# Substitutions in a minibinder against a Rhodobacterales DUF4178 protein

The target was a DUF4178 domain-containing protein from Rhodobacterales.

Target sequence: MANCPNCGDQVAEALATAPMAVCPSCLTTVYMLDGRLMAAGDAGQMHDAPLLIALGDRVRVDGRWYAAVGHARFDYGPGWWDEFWAEDDQGAGLWISIDEGDVVAQAALDDPPAAPVPHRVGAIVSWRDGYRVTEVDKGRCIALRGRFPERLAVGDTHDYVNCMSETGALLSGETHAGQTEWFLGTWLDPFEMEIARA

Starting binder sequence: MEFLLLKGRPRFRRRRGSSVLVRYNIPSAEDFEELLRSIPDVELLSVEEIDDITTWIVRYEGKVYTVKYRANIVLVKR

The predicted pose of the binder on its target:
């Protein structure tokens, strides 16, 4: 049984399946280090905004249902966007990115592009198809709720590039804490998404 | 003249048509309908609600538009 090191409330269930969680009572980020629960910081302010997806909701993607179990909010200067970590019943997961009306389901690549991340709009990234860089920017994590497949922290900056194929597919590279991950995105139509409310 | 004030552009740039308009932070379909009714010269022709999606047909300056709302996301299509 694991208890939040800040307030004593129970967080064991969330950390049984995730390396990081946010305590629902005191909003302290908690992760496991050497068999001990560590408090890493507060989870930031999740300012009010109507949500297409909320924690506990389930979304159907490619014929499978995923439960939204983590909610991260990022500020990129002119605006902000939401990322949801969602898991199916087999433990497989994906990120659902919601930027105003643009919704994309993103899955991490096991066989990412080999070339270094380009930081120039117009550059080409080759991964099965040619993807043209359309955006190079930064997002700062400003709020976290629920549980996540990796350690995240409010205040951290994530460098990202977004690339589009000729057919409109999204390839995204994100660099955080010296590590780069690549994601393949599938656009979701917010007016055709099947959402089961918790 | 457009009948809605629209803010922001998505940070993702897509090649899909530019007729998709997005308005953020309208908390309910009832609030958005109130906004539509407040716009001069907008005529609501019909309303349909299926599940959590509300669809209005409106006329403005002789043109007919389909307006959809879901969880603060708005689509306007001519």
């Amino acid at each position: 049984m694991a208890n939040c090191p800040n307030c004593g409330d129970q967080v064991a269930e969330a950390l049984a399946t995730a390396p990081m969680a946010v305590c629902p009572s005191c909003l302290t980020t908690v992760y496991m280090l050497d068999g001990r629960l560590m408090a890493a910081g507060d989870a930031g302010q999740m300012h009010d905004a109507p949500l297409l997806i909320a924690l506990g909701d389930r979304v159907r993607v490619d014929g499978r249902w995923y439960a939204a179990v983590g909610h991260a909010r990022f500020d990129y200067g002119p605006g902000w966007w939401d990322e949801f970590w969602a898991e199916d019943d087999q433990g497989a997961g994906l990120w659902i990115s919601i930027d105003e009306g643009d919704v994309v389901a993103q899955a991490a690549l096991d066989d990412p592009p080999a070339a270094p991340v380009p930081h120039r709009v117009g550059a080409i990234v080759s991964w099965r198809d040619g993807y043209r860089v359309t955006e190079v920017d930064k997002g700062r994590c400003i709020a976290l709720r629920g549980r996540f497949p990796e350690r995240l922290a409010v205040g951290d900056t994530h460098d990202y590039v977004n690339c589009m194929s000729e057919t409109g597919a999204l390839l995204s590279g994100e660099t955080h804490a010296g590590q780069t991950e690549w994601f393949l995105g599938t656009w979701l139509d917010p007016f055709e998404m099947e959402i089961a409310r918790a | 003249m457009e009948f809605l004030l629209l803010k922001g552009r998505p940070r993702f740039r897509r090649r899909r048509g530019s007729s998709v308009l997005v308005r953020y932070n309208i908390p309910s379909a009832e609030d958005f309908e109130e906004l539509l009714r407040s716009i001069p010269d907008v005529e609501l022709l019909s309303v349909e609600e299926i599940d959590d999606i509300t669809t209005w047909i409106v006329r403005y300056e002789g043109k007919v538009y389909t307006v959809k709302y879901r969880a603060n996301i708005v689509l306007v299509k001519r």

All structures and binding effects described here were predicted by computation, and none were measured.

## P10Y/V22A

The P10Y/V22A mutant was predicted to bind about as well as the starting design, which remained the template for further substitutions. In a binder loop, Pro10 had grazed target Asp99 and Asp102, while Tyr10 found no steady partner. Ala22, on the binder's first strand, rested against target Glu100. The binder shifted, and its Arg11 left target Tyr76 and Trp81, but new salt bridges to target Glu100 and Asp102 may have compensated.

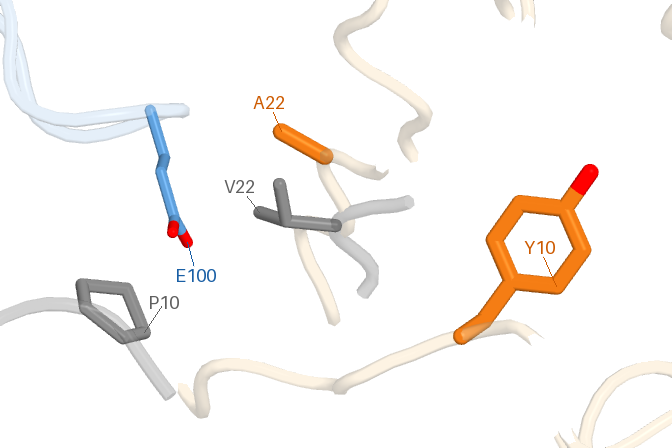
P10Y/V22A near target Glu100, with the old binder superposed on the new pose, old side chains in gray, new ones in orange and target residues in blue. The close-ups each come from a single predicted structure, whose polar contacts are dashed; only those that persist from model to model count as bonds in the text.

## R14S/A71D

The predicted effect of R14S/A71D was negative, and the pair was dropped. Binder Arg14 had formed a salt bridge with target Asp102 and lain against Trp187, whereas the short serine hardly reached the surface. In another binder loop, Asp71 traded alanine's contact with target Leu52 for a salt bridge to Arg197. As the pose shifted, binder Asp52 lost its own bridge to that arginine, so the new one probably added little.

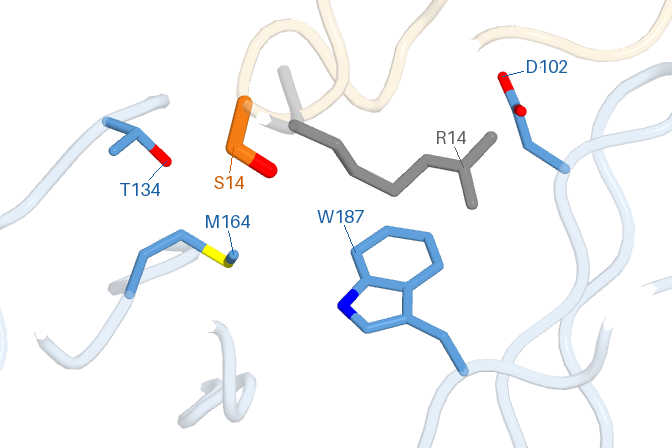
R14S with target Asp102, Thr134, Met164 and Trp187.

## V22I/Y24K

V22I/Y24K made little difference to predicted binding, and the template stood. Binder Val22 had only brushed target Glu100 and Gly101, and Ile22 held no steady contact. Neither tyrosine nor lysine engaged the target from binder loop position 24, so there was apparently little to lose.

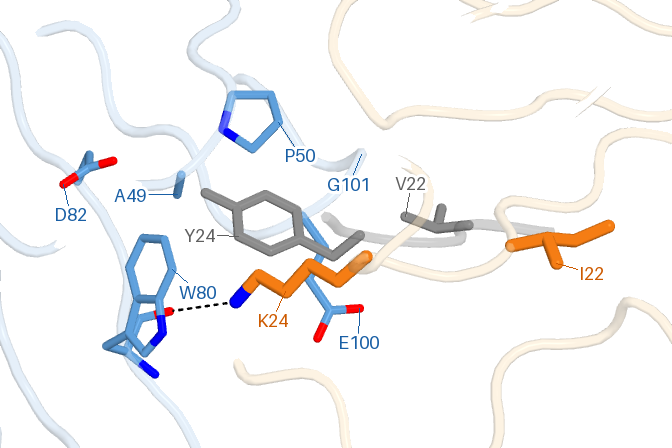
V22I/Y24K with nearby target residues, including Pro50, Trp80, Glu100 and Gly101.

## K7M/F12Y

For K7M/F12Y the predicted effect was neutral, and neither substitution was kept. Binder Phe12 had reached from its loop into a patch formed by target Asp99, Asp102, Val104, Asn162, Leu170 and Trp187. In a shifted pose, Tyr12 instead lay against target Glu100 and Gly101 and hydrogen-bonded to Asp102, perhaps because its hydroxyl preferred polar surroundings. Binder Met7 gave up only lysine's faint contact with target Glu100.

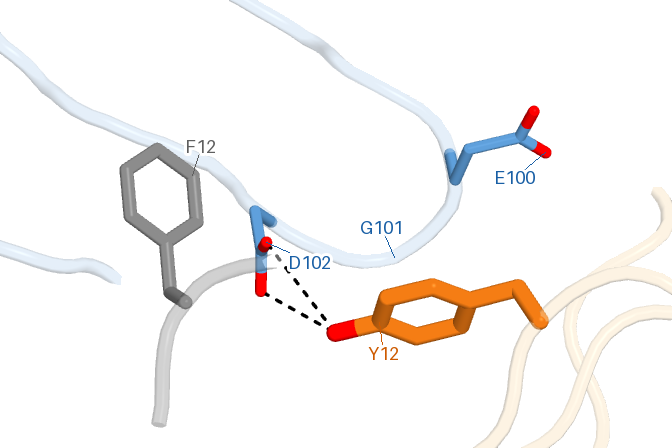
F12Y with target Glu100, Gly101 and Asp102, the old binder superposed on the new pose.

## R11E/I26H

R11E/I26H was predicted to bind much like the template and was not adopted. Binder Arg11 had contacted target Tyr76, Trp81, Glu135 and Tyr160 and held Asp99 through a salt bridge and a backbone hydrogen bond. Its replacement sat near the like charge of target Glu100, while binder His26 lost a marginal contact with target Pro50. The binder moved, and its Arg13 paired with target Asp99 and Asp102, which may have offset the charge reversal.

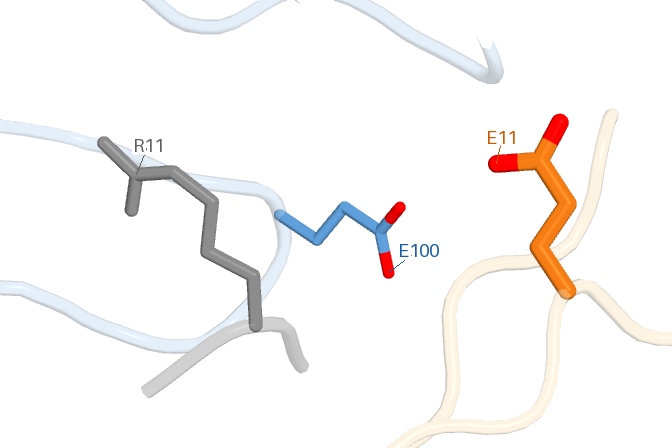
R11E beside target Glu100, with the old binder overlaid on the new pose.

## R11F/I53E

The R11F/I53E mutant was predicted to bind far worse and was discarded. It removed the charge that binder Arg11 had offered target Asp99 and put a carboxylate on the binder's third strand, where Ile53 had met target Phe191. Disturbing both regions at once may have been too much, but the complex could not be modelled reliably enough to examine any new contacts.

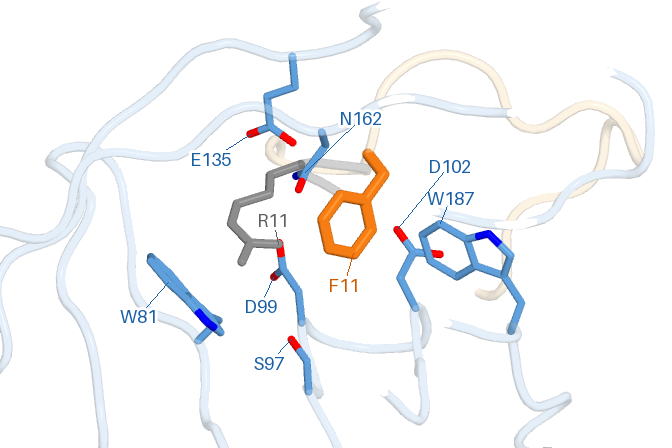
R11F with target residues including Trp81, Ser97, Asp99 and Glu135.

## L21T/D51G

L21T/D51G had a positive predicted effect, and this mutant became the template. On the binder's first strand, Leu21 had lacked a steady partner, whereas the smaller threonine settled against target Gly101. Binder loop position 51 made no lasting contact as either aspartate or glycine, and binder Ala71 lost its contact with target Leu52. A closer fit or a more flexible loop could have helped, but the two substitutions were not tested separately.

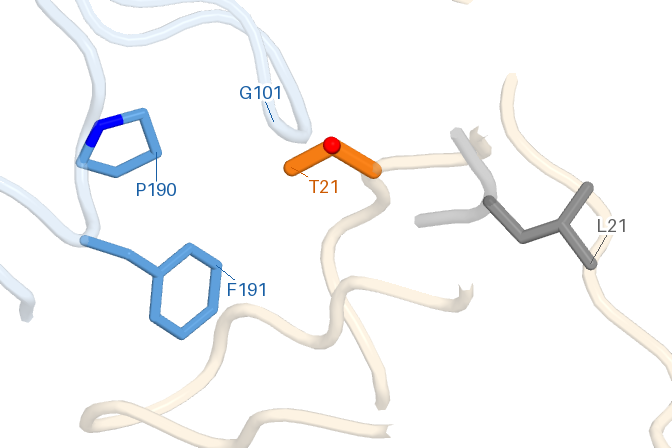
L21T with target Gly101, Pro190 and Phe191.

## R11Y/P27I

Against the new template, R11Y/P27I was predicted to bind worse and was set aside. Binder Arg11 had lain against target Tyr76 and Trp81 while bonding to Ser97 and Asp99. Tyrosine, unable to form a salt bridge, instead hydrogen-bonded to the backbone of target Pro78 and leaned on Glu100. The pose shifted and neighbouring loop contacts were lost, suggesting that arginine had helped seat the loop. Binder Ile27 lost proline's light touch on target Pro50.

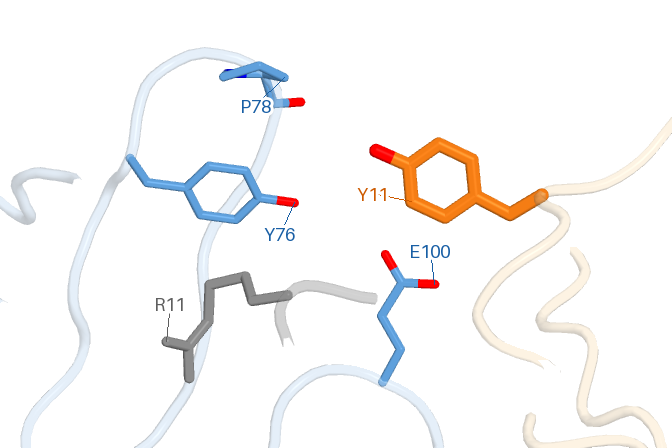
R11Y with target Tyr76, Pro78 and Glu100, the old binder superposed on the new pose.

## R16V/D52E

Predicted binding hardly changed with R16V/D52E, so the template was retained. Valine removed the salt bridge from binder Arg16 to target Asp102, a loss perhaps cushioned because binder Arg14 paired with the same aspartate. At binder loop position 52, the longer glutamate preserved the bridge to target Arg197.

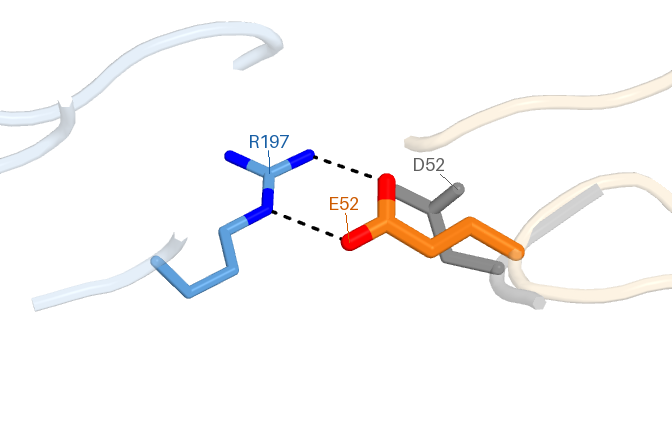
D52E opposite target Arg197.

## R9Y/N72V

With R9Y/N72V the predicted effect was negative, and neither loop substitution was carried forward. Binder Tyr9 kept arginine's backbone hydrogen bond to target Tyr76, added one to Glu100 and touched Pro78. Binder Val72 still contacted target Pro50 but could not reproduce asparagine's hydrogen bond to its backbone. Less positive charge near an acidic surface might have mattered, though the contacts gave no clear explanation.

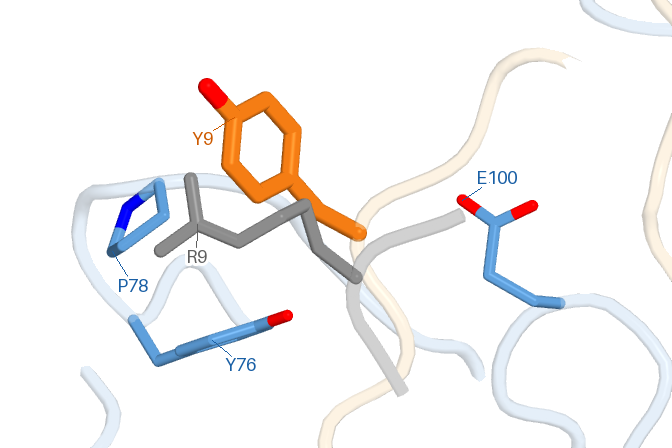
R9Y with target Tyr76, Pro78 and Glu100.

## R11I/F12S

R11I/F12S was predicted to bind worse, leaving the template in place. Binder Arg11 had paired with target Asp99, and binder Phe12 had covered the patch around target Val104, Leu170 and Trp187. Neither replacement held a steady contact, and binder Arg9, Pro10 and Arg14 also lost interactions as the pose changed. The loop probably could not stay seated with both the charge and the aromatic ring gone.

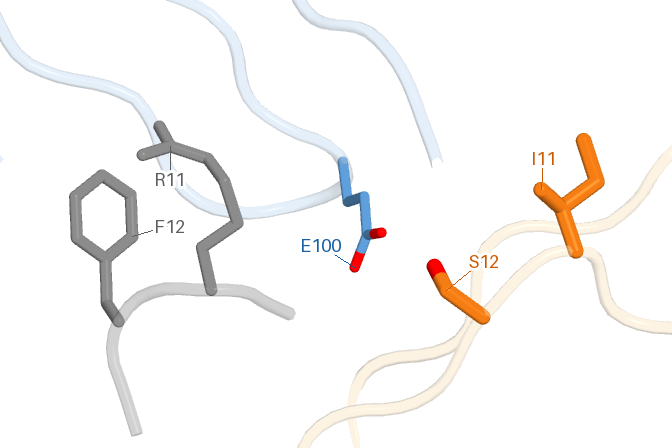
R11I/F12S near target Glu100, with the old binder overlaid on the new pose.

## P10H/K68I

P10H/K68I had a negative predicted effect and was not kept. Binder Pro10 had rested on target Glu100, which histidine only skimmed. On the binder's fourth strand, Ile68 maintained lysine's contact with target Phe191, but nearby binder Arg70 lost touch with target Ile195. The cost could have come from losing proline's rigidity, lysine's charge or both.

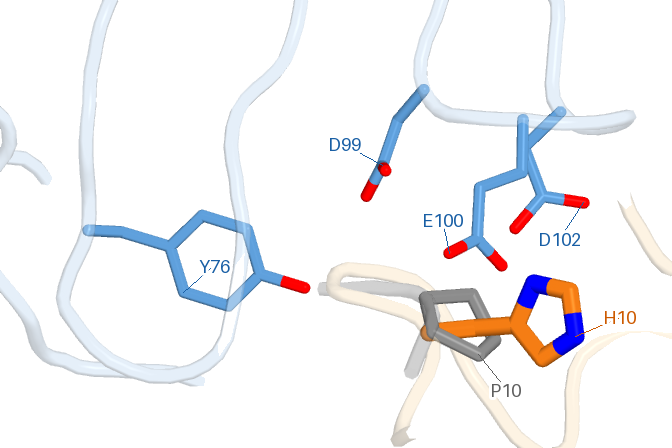
P10H with target Tyr76, Asp99, Glu100 and Asp102.

## N72G/L75R

The N72G/L75R mutant was predicted to bind far better and became the template, with L21T/D51G retained. On the binder's fifth strand, Leu75 had lain against target Phe191. Arginine kept that contact and added a salt bridge to target Asp189, its long chain and charged tip suiting an aromatic ring beside a carboxylate.

Binder Gly72 gave up asparagine's hydrogen bond to target Pro50 and scarcely touched that residue. The new salt bridge was the most visible explanation for the gain, but glycine might also have relaxed the loop leading into the strand, and no mutant separated the two.

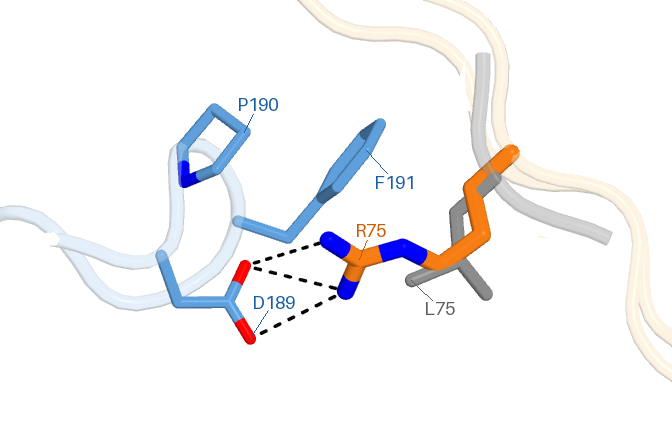
L75R with target Asp189, Pro190 and Phe191.

## D52E/A71G

The predicted effect of D52E/A71G on this template was neutral, and the pair was not adopted. Binder Glu52 again conserved the salt bridge to target Arg197. Binder Gly71 exchanged alanine's packing against target Leu52 for a hydrogen bond between the two backbones, apparently an even trade.

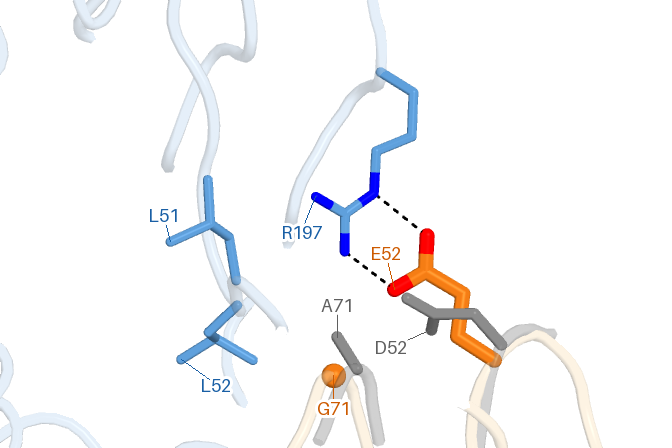
D52E/A71G with target Leu51, Leu52 and Arg197.

## R16E/R23L

R16E/R23L was predicted to bind worse and was dropped. In the template, binder Arg23 had extended from the first strand to target Trp80 and held Glu100 by a salt bridge and a backbone hydrogen bond, while binder Arg16 had paired with target Asp102. Neither replacement engaged the target steadily. The earlier tolerance of Val16 pointed toward the loss of Arg23, although a glutamate at position 16 could also have been repelled by this acidic region.

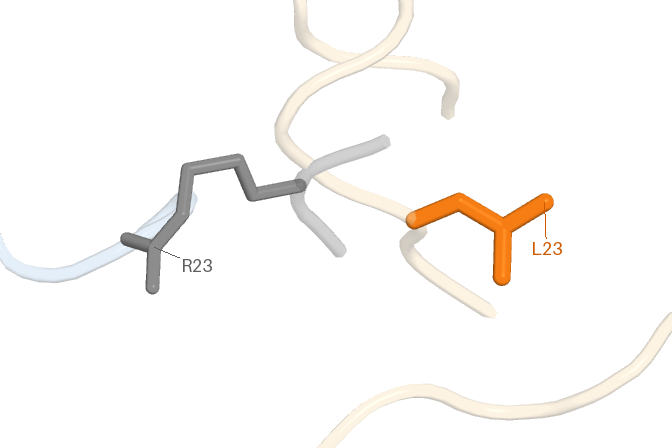
R23L with the old binder superposed on the new pose and no target residue near enough to draw.

## P27H/D52E

P27H/D52E left predicted binding essentially unchanged, and the template stayed. Binder Pro27 had only grazed target Pro50, whereas histidine lay against target Ala49 and Pro50 and hydrogen-bonded to Asp48. Binder Glu52 kept the bridge to target Arg197. The contacts did not explain why these additions brought no gain.

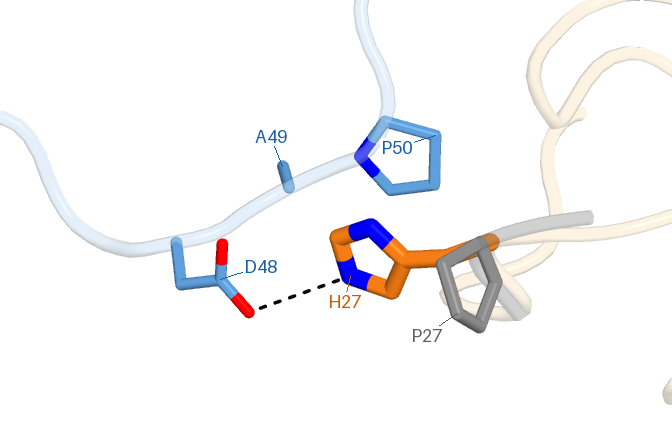
P27H with target Asp48, Ala49 and Pro50.

## R13K/I26V

The R13K/I26V mutant was predicted to bind about as well as the template and did not replace it. Both loop substitutions were conservative and peripheral. Binder Lys13 brushed target Thr134 and Glu135 much as arginine had, and binder Val26 stayed, like isoleucine, at the edge of target Pro50.

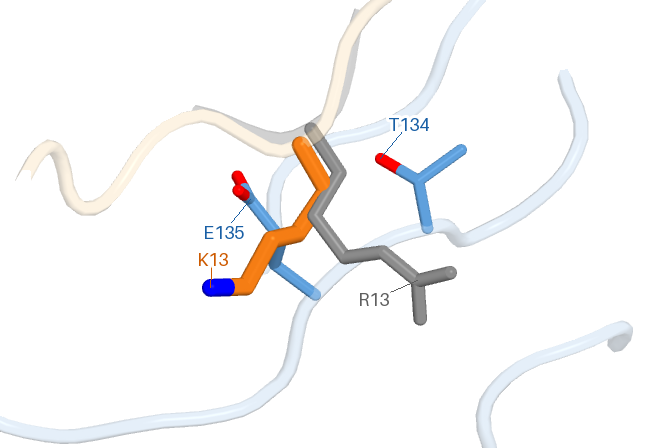
R13K near target Thr134 and Glu135.

## A71I/I73M

A71I/I73M had a neutral predicted effect and was not retained. Binder Ile71 met target Pro50 where alanine had met Leu52. On the binder's fifth strand, Met73 preserved isoleucine's contacts with target Leu52, Pro190 and Phe191 and also reached Glu100 and Gly101. Binder Arg23 lost its backbone hydrogen bond to target Glu100, possibly cancelling any benefit.

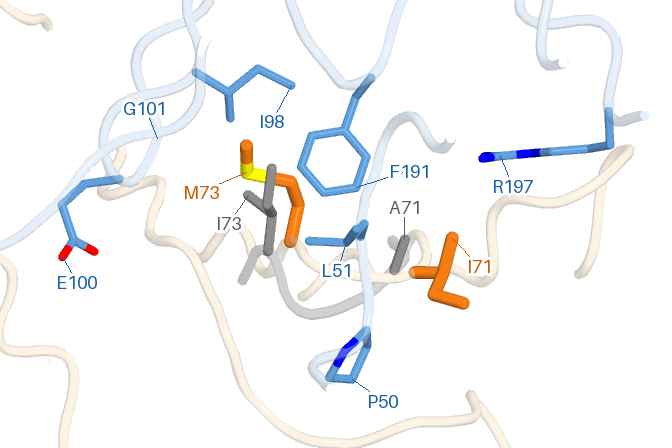
A71I/I73M with target residues including Pro50, Glu100, Gly101 and Phe191.

## The final design: L21T/D51G/N72G/L75R

The best design carried L21T/D51G/N72G/L75R. It was predicted to bind far better than the starting binder, and its interface was modelled with confidence.

Final binder sequence: MEFLLLKGRPRFRRRRGSSVTVRYNIPSAEDFEELLRSIPDVELLSVEEIGDITTWIVRYEGKVYTVKYRAGIVRVKR

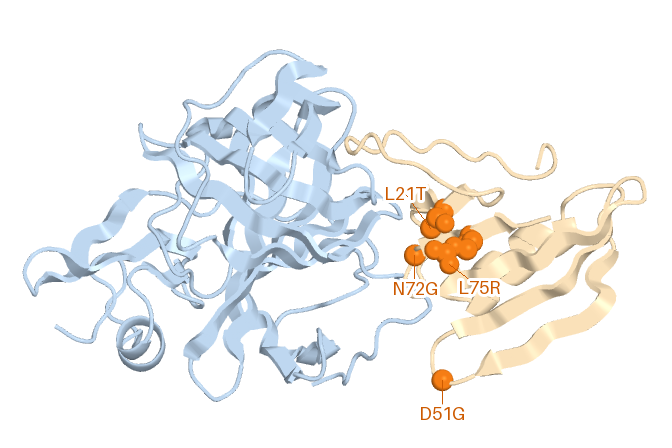
The final complex, with the target in pale blue, the binder in pale orange and side chains that differ from the start as orange spheres.

## What the predictions favored against this target

The predictions favored a positively charged binder face over the target's acidic stretch, with binder Arg11 at target Asp99, Arg23 at Glu100, and Arg14 and Arg16 at Asp102. Of these, Arg16 appeared dispensable. Among the charges, binder Phe12 supplied an aromatic ring for target Val104, Leu170 and Trp187, while the compact binder residues Pro10 and Thr21 fitted against target Glu100 and Gly101.

Around target Leu52 and Phe191, the models favored nonpolar packing, provided by binder Ile53 and Ile73 and the long side chains of Lys68, Arg70 and Arg75. Complementary charges bordered this patch: binder Arg75 paired with target Asp189, and either aspartate or glutamate at binder position 52 paired with target Arg197. Glycines at binder positions 51 and 72 accompanied the gains, though their own contributions remained unresolved.

The main thing to avoid was stripping basic residues from the binder's interface. Every mutant predicted to bind worse had lost at least one, always alongside another substitution, although some such losses were tolerated where another arginine could apparently stand in. Removing binder Arg11 together with Phe12 was disfavored, and removing it while making position 53 acidic was strongly so. Extra contacts from binder positions 27 and 73 brought no predicted advantage in the pairs tried.